# Editing an antibody against a RelE/ParE family toxin

The target is a type II toxin-antitoxin system RelE/ParE family toxin from Flavobacteriaceae.

Target sequence: MSFLMKFSNESKLDLIEANTYYLAVSQELSAKFKLDVSETIDRITMNPEHFLKRYRHIKIVFTKVFPFGVHYLVEGDTVFIQRIMHQKRLYQ

Starting antibody Fv, with VH and VL each numbered sequentially: VH: QVQLVQSGAEVKKPGASVKVSCKASGYLSDDAAINWMRQAPGQGLEWMGWINIGTGITKYADKFQGRVTFTLDTSISTAYMELSRLRSDDTAVYYCAREKVLMLAFDYWGQGTLVTVSS VL: DVVMTQSPLSLPVTLGQPASISCRSSQSFSDRYSKLSIHWYLQKPGQSPQLLIYKLSKRASGVPDRFSGSGSGTDFTLKISRVEAEDVGVYYCMQTLYSPETFGQGTKLEIK

Computed backbone of the complex, before any changes:
Amino acid sequence: MSFLMKFSNESKLDLIEANTYYLAVSQELSAKFKLDVSETIDRITMNPEHFLKRYRHIKIVFTKVFPFGVHYLVEGDTVFIQRIMHQKRLYQ
Amino acid sequence: QVQLVQSGAEVKKPGASVKVSCKASGYLSDDAAINWMRQAPGQGLEWMGWINIGTGITKYADKFQGRVTFTLDTSISTAYMELSRLRSDDTAVYYCAREKVLMLAFDYWGQGTLVTVSS
Amino acid sequence: DVVMTQSPLSLPVTLGQPASISCRSSQSFSDRYSKLSIHWYLQKPGQSPQLLIYKLSKRASGVPDRFSGSGSGTDFTLKISRVEAEDVGVYYCMQTLYSPETFGQGTKLEIK
Repeated sequence: MSFLMKFSNESKLDLIEANTYYLAVSQELSAKFKLDVSETIDRITMNPEHFLKRYRHIKIVFTKVFPFGVHYLVEGDTVFIQRIMHQKRLYQ
Repeated sequence: QVQLVQSGAEVKKPGASVKVSCKASGYLSDDAAINWMRQAPGQGLEWMGWINIGTGITKYADKFQGRVTFTLDTSISTAYMELSRLRSDDTAVYYCAREKVLMLAFDYWGQGTLVTVSS
Repeated sequence: DVVMTQSPLSLPVTLGQPASISCRSSQSFSDRYSKLSIHWYLQKPGQSPQLLIYKLSKRASGVPDRFSGSGSGTDFTLKISRVEAEDVGVYYCMQTLYSPETFGQGTKLEIK
């Protein structure tokens, strides 16, 4: 039982920004970053109600290796990825 | 459904250039990049590089660096691959393929474009 | 460059029997994320390649559950639990972690 998933425009830009940073270091680091985010989203879509609420109605799950939070909300059968933010930017 | 439609077969002489188009004819909302591969007659697949749809940033395999250029026209959902200074061993079927955001694999491929380089 | 070495290169199989294709890499893909850069494609006669398995073990859309992928380190395997006539073609493994991205040389599956 998995939910559908959609990215906000802001989260797409967040992903581009972070990936561009890691790609400048190496394709290997860029690939691992993308996989860490992908695996985090997979966990969210498998059980979106499991994770702790961090910010009003938005839930946050952290990537396991890279220092990012995946911010999402659930409407119906769809998970909406709102932001993918570096940990230092979460407290604003 | 996503479909990638490539331009038709080309016959070129050594030293010429070829430009292959790859037009998306489905929904592309989650696309991250267009990857280019080639397959010489009777041979396996060879990765040539990618172009990121959102940024236009390119990555070329070292083997093709300096001879290949990837471009995009996002207004018509079309990617282009131009290979210059053609040699007979560039004879191959050239494929474009879509890579979705965070997928790292190519889920839809164009039909292929045969480029024949003969003197 | 990471070399992906497939075996066997030719694989005749009786209909309904299992098949197994090996892919060995020249670089180790040991950690959790590295091995998720391994993918499998099928190129049926006269067709473009199609994605079968991505991120080591995930089936692409429309791929039957008789296909499975596994492995770690340098050794990766595609299994077909019961070969059907539509499975004929050339199978390629691929790695996308290191630049240049590289394919195995292909395994031709035929019905004997």

All structures and changes in binding described here are predictions, not measurements.

## 1. VL Glu101Tyr

VL Glu101, in CDR-L3, hydrogen-bonds to target Gln27. Replacing it with tyrosine is predicted to stabilize the complex, and this variant becomes the running best.

Tyrosine keeps the hydrogen bond and also rests against Gln27, although VH Val101 loses contact with target Phe7. The likely advantage is that a neutral ring covers more of the glutamine without burying a charge.

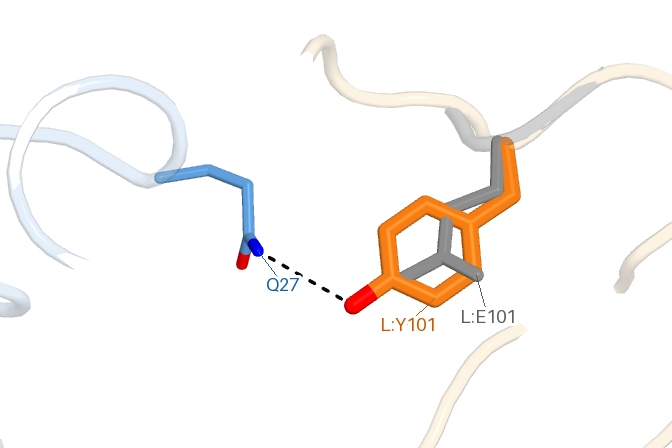
VL Glu101Tyr beside target Gln27, with the old side chain in gray, the new one in orange and the target in blue. In every panel, a dashed line is a polar contact in that particular model; some don't hold up in repeat predictions, and the text doesn't count them.

## 2. VL Lys58Asn

VL Lys58, in CDR-L2, forms a salt bridge with target Asp42. With asparagine there, the modelled interaction is about as strong, so the running best stands.

Asparagine finds no lasting partner. The lost bridge was probably worth little, as is common when water competes for both charges.

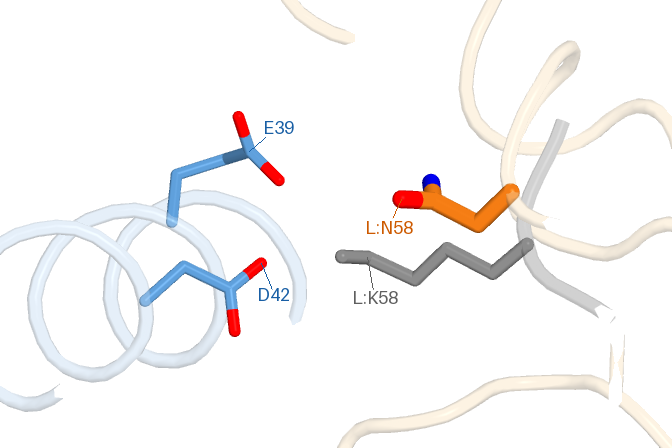
VL Lys58Asn with target Glu39 and Asp42.

## 3. VH Asp30Ile

VH Asp30, in CDR-H1, has no consistent contact with the target. The isoleucine variant is expected to be a stronger binder and is carried forward.

Isoleucine settles against target Lys12, Leu13 and Ile16. Nearby, VH Ser29 gains a hydrogen bond to that lysine, and VH Asp31 leans on it. This largely nonpolar helical patch plausibly suits a hydrocarbon side chain better than a carboxylate.

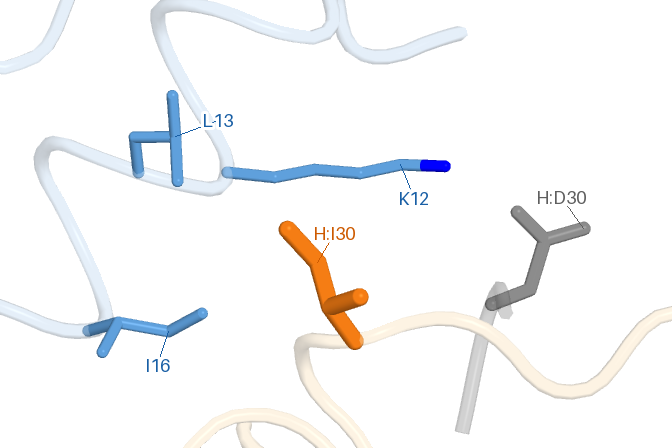
VH Asp30Ile with target Lys12, Leu13 and Ile16, the old binder overlaid on the new pose.

## 4. VH Asp31Trp + VH Trp50Leu

VH Asp31 in CDR-H1 lies against target Lys12, and VH Trp50 in CDR-H2 against target Leu23. Together, the edits are computed to be unfavorable and are dropped.

The new tryptophan reaches target Phe7, Lys12, Leu15 and Ile16, but the leucine has no stable contact. VH Ser29 also loses its hydrogen bond to Lys12, and VH Leu104 leaves target Ala31. These losses may outweigh the added packing, though neither edit is tested alone.

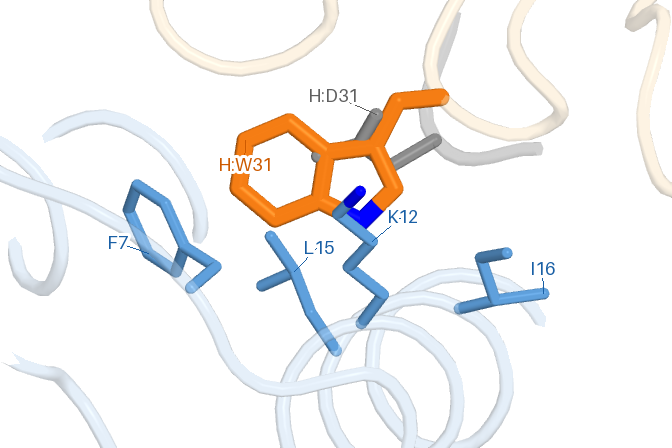
VH Asp31Trp with target Phe7, Lys12, Leu15 and Ile16.

## 5. VL Tyr33Arg + VL Leu97Arg

VL Tyr33 in CDR-L1 contacts target Leu35, Asp36, Glu39 and Val65, with a hydrogen bond to Asp36. VL Leu97 in CDR-L3 sits against target Glu28 and Lys32. The double edit is predicted to destabilize the complex severely and is set aside.

The antibody can no longer be placed reliably, so there are no new contacts to interpret. Putting bulky positive groups into packed positions near target Lys32 is one possible cause.

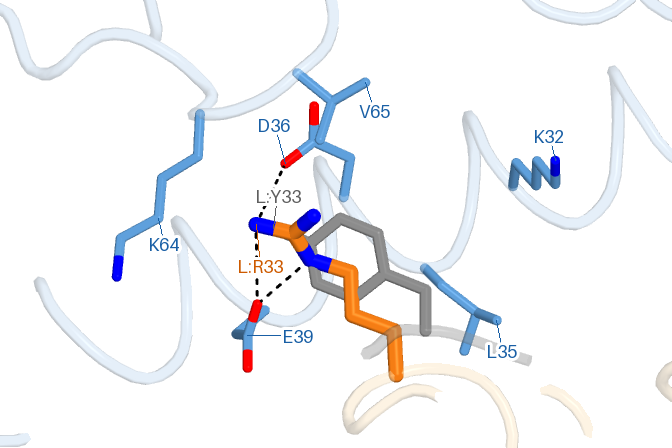
VL Tyr33Arg with target Lys32, Leu35, Asp36, Glu39, Lys64 and Val65.

## 6. VL Tyr33Ser

This edit removes the VL Tyr33 ring from its place against target Leu35, Asp36, Glu39 and Val65. It is predicted to be harmless but no improvement, and the running best keeps tyrosine.

Serine only grazes target Lys32 and Leu35. Despite its broad footprint, the tyrosine apparently contributes little net stability.

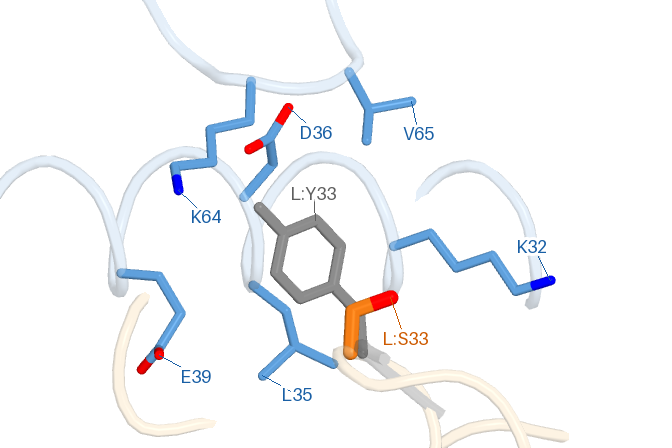
VL Tyr33Ser with target Lys32, Leu35, Asp36, Glu39, Lys64 and Val65.

## 7. VL Tyr33Val + VL Ser34Thr

The same tyrosine now changes along with its CDR-L1 neighbor VL Ser34, which brushes target Lys32. The pair is computed to be roughly neutral and is not kept.

Valine meets target Lys32 and Leu35, and threonine also rests on Lys32. However, VL Asp31 loses its salt bridge to Lys32, while VL Lys55 loses its contact with Leu35 and its bridge to target Glu39. Gains and losses may cancel.

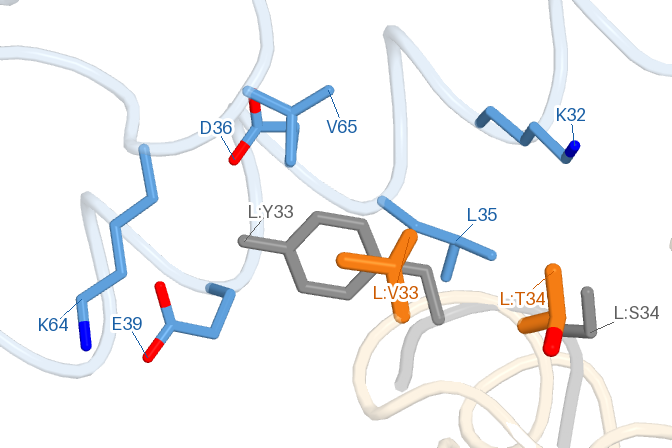
VL Tyr33Val + VL Ser34Thr with target Lys32, Leu35, Asp36, Glu39, Lys64 and Val65.

## 8. VH Val101Leu + VL Tyr33Leu

VH Val101 in CDR-H3 touches target Lys34, while VL Tyr33 still spans target Leu35, Asp36, Glu39 and Val65. With leucine at both positions, the modelled interaction gets stronger, giving a new running best.

VH Leu101 lies against target Leu15, and VL Leu33 against target Lys32, Leu35, Asp36 and Val65. VL Arg32 gains a salt bridge to Asp36. Better nonpolar fit and the new bridge could both help, but the gain cannot be assigned to either edit.

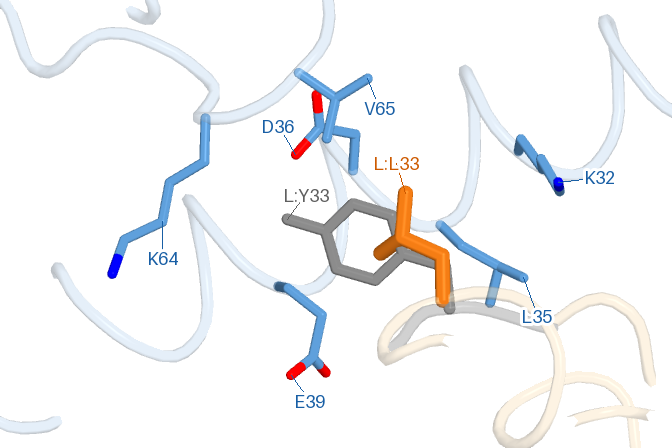
VL Tyr33Leu with target Lys32, Leu35, Asp36, Glu39, Lys64 and Val65.

## 9. VL Ser37Arg + VL Tyr98Lys

VL Ser37 in CDR-L1 just reaches target Leu35, and VL Tyr98 in CDR-L3 rests on target Glu28. This variant is expected to be a much weaker binder and is discarded.

Arginine presses against target Ala31 and Leu35, while lysine hardly meets Glu28. VH Leu102 loses a backbone hydrogen bond to target Ser38, and VH Leu104 leaves Ala31, although VH Leu101 gains contacts. A large charged group on a nonpolar patch may disturb CDR-H3, and losing the tyrosine could add to the cost.

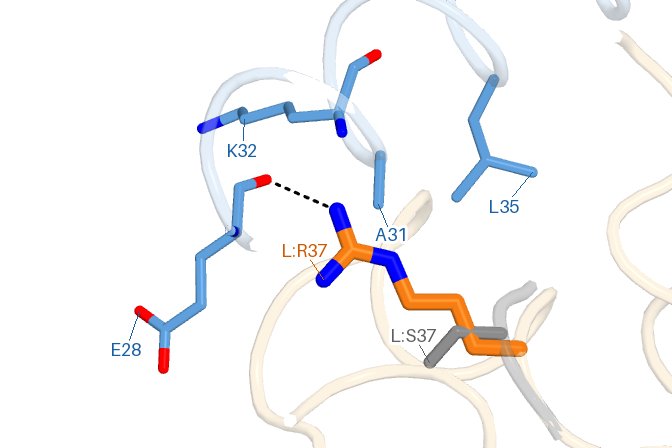
VL Ser37Arg with target Glu28, Ala31, Lys32 and Leu35.

## 10. VL Leu36Asn

VL Leu36, in CDR-L1, contacts target Leu35 and Glu39. Asparagine leaves predicted binding about the same and is not adopted.

It keeps only a glancing contact with Leu35. VL Arg32 switches its salt bridge from target Asp36 to Glu39, VL Lys55 loses its own bridge to Glu39, and the VH Leu102 hydrogen bond to target Ser38 disappears. The contacts do not explain why this costs so little.

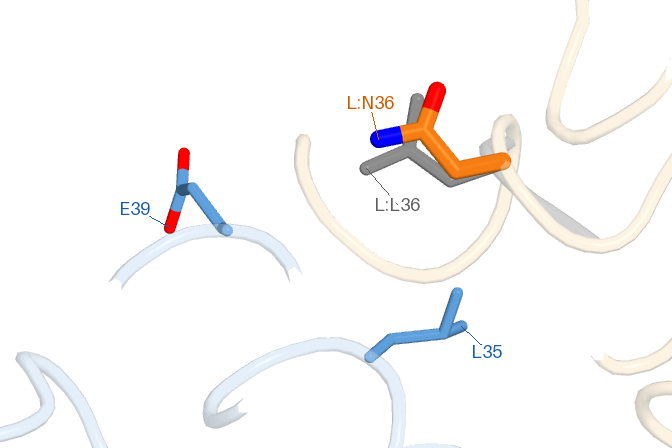
VL Leu36Asn with target Leu35 and Glu39.

## 11. VH Leu101Asp

VH Leu101 sits in CDR-H3 against target Leu15. Aspartate here is predicted to be harmful, so leucine stays.

The aspartate loses Leu15 and only skims target Phe7. This single edit suggests that the position favors a nonpolar side chain, since a carboxylate would give up water without gaining a charged partner.

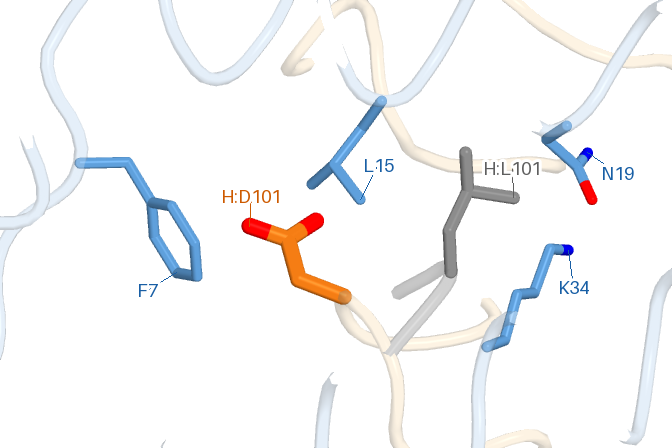
VH Leu101Asp with target Phe7, Leu15, Asn19 and Lys34.

## 12. VH Asn52His + VL Leu36Ile

VH Asn52 in CDR-H2 lightly contacts target Asn19 and Leu23, and VL Leu36 lies against target Leu35 and Glu39. The modelled interaction hardly changes with these edits, and the running best holds.

Histidine remains as peripheral as asparagine, and isoleucine keeps leucine's partners, which probably accounts for the tie.

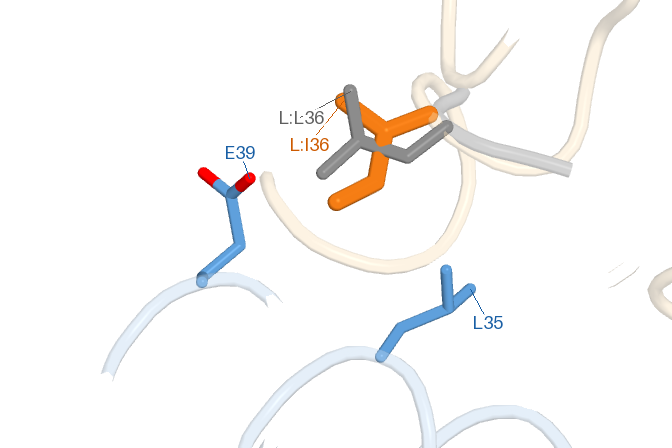
VL Leu36Ile with target Leu35 and Glu39.

## 13. VH Trp50Met + VL Asp31Ser

VH Trp50 touches target Leu23, while VL Asp31 in CDR-L1 forms a salt bridge with target Lys32. Changing both is computed to be about neutral, and neither edit is retained.

Neither new residue holds a contact, but VH Lys59 now meets Leu23, and VL Thr96 gains a backbone hydrogen bond to target Gln27. These may compensate, or the original contacts may matter little.

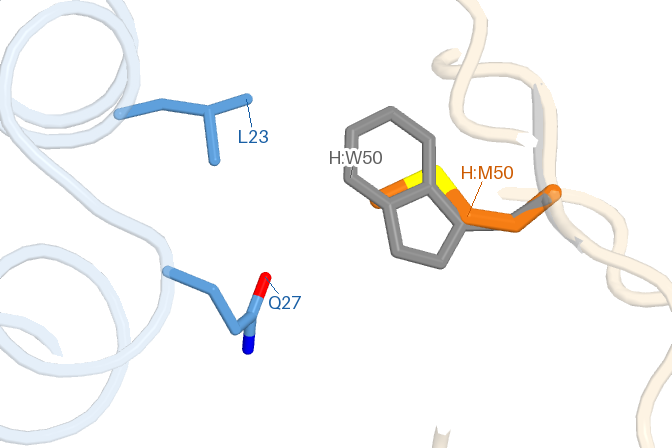
VH Trp50Met with target Leu23 and Gln27.

## 14. VL Leu33Lys + VL Ser99Glu

VL Leu33 nestles among target Lys32, Leu35, Asp36 and Val65, and VL Ser99 in CDR-L3 touches target Gln27. The pair is predicted to destabilize the complex and is dropped.

Lysine forms salt bridges with target Asp36 and Glu39 but gives up Lys32, Leu35 and Val65. Meanwhile, VL Arg32 and VL Lys55 lose their bridges to those same acids. The lysine seems merely to replace existing charge pairs while sacrificing packing. The glutamate, still against Gln27, may also contribute.

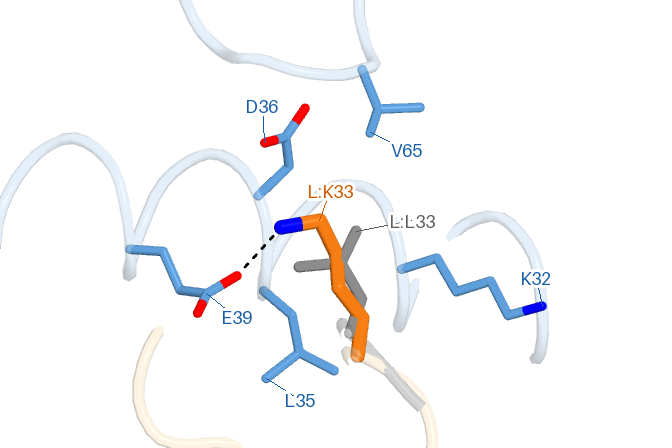
VL Leu33Lys with target Lys32, Leu35, Asp36, Glu39 and Val65.

## 15. VH Ile57Leu

VH Ile57, in CDR-H2, makes faint contact with target Thr20 and Leu23. Leucine is predicted to be neither helpful nor harmful, so isoleucine remains.

The new side chain just brushes Thr20. A conservative swap at the rim probably changes too little buried surface to matter.

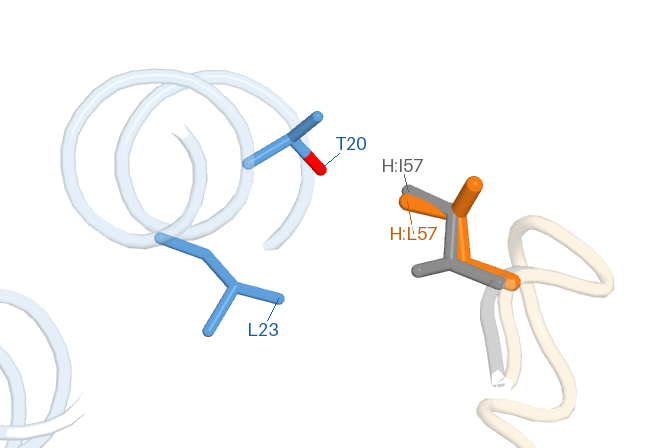
VH Ile57Leu with target Thr20 and Leu23.

## 16. VH Leu104Pro

VH Leu104, in CDR-H3, covers target Ala31, Lys34 and Leu35. The proline variant is expected to bind about equally well, leaving the running best unchanged.

Proline retains only Leu35, and VL Tyr101 loses its hydrogen bond to target Gln27. New packing of VH Leu101 against target Lys34, and of VL Lys55 against target Glu39, may make up the difference.

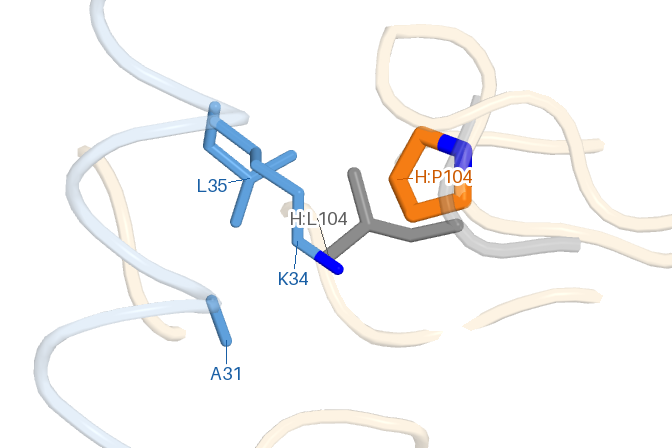
VH Leu104Pro with target Ala31, Lys34 and Leu35.

## The resulting design

Variant 8 is the overall best. It carries VH Asp30Ile + VH Val101Leu + VL Tyr33Leu + VL Glu101Tyr, has a confidently modelled interface, and is expected to be a much stronger binder than the starting antibody.

Final sequence: VH: QVQLVQSGAEVKKPGASVKVSCKASGYLSIDAAINWMRQAPGQGLEWMGWINIGTGITKYADKFQGRVTFTLDTSISTAYMELSRLRSDDTAVYYCAREKLLMLAFDYWGQGTLVTVSS VL: DVVMTQSPLSLPVTLGQPASISCRSSQSFSDRLSKLSIHWYLQKPGQSPQLLIYKLSKRASGVPDRFSGSGSGTDFTLKISRVEAEDVGVYYCMQTLYSPYTFGQGTKLEIK

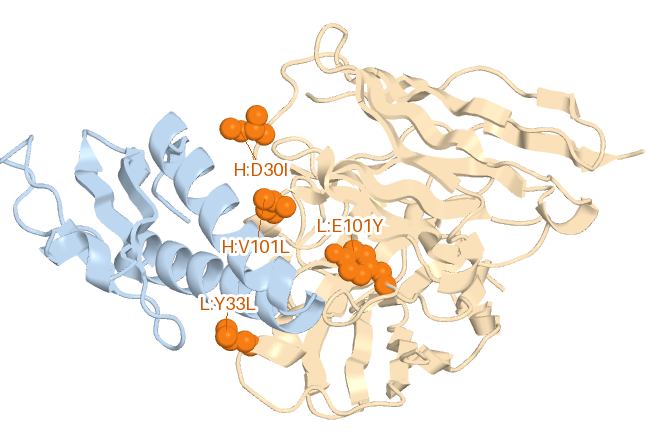
The whole final complex, with the target in pale blue, the binder in pale orange and side chains that differ from the start as orange spheres.

## What this target wants from a binder

The predictions favor nonpolar side chains against the target's helices. The clearest cases are isoleucine at VH 30, facing target Lys12, Leu13 and Ile16, and leucine at VH 101, facing target Leu15. Each outperforms aspartate in a direct comparison. At VL 101, beside target Gln27, tyrosine is similarly favored over glutamate.

Leucine at VL 33 helps cover target Leu35 and Val65, though its gain appears only in a pair, and serine does about as well there as tyrosine. VH Leu102 sits centrally among target Phe7, Leu15, Lys34 and Val37, while VL Arg32 and VL Lys55 supply positive charges for target Asp36, Glu39 and Asp42. These three binder residues are never edited, so their importance rests on modelled contacts alone.

VH 52, VH 57, VH 104, VL 36 and VL 58 tolerate the replacements tried, without predicted gain.

The predictions mainly discourage new charges in the packed interface: aspartate at VH 101 and, on the evidence of paired edits, arginine or lysine at VL 33 and arginine at VL 37, near target Leu35. They also give little reason to add a bulky ring or a salt bridge when it comes at the expense of existing contacts.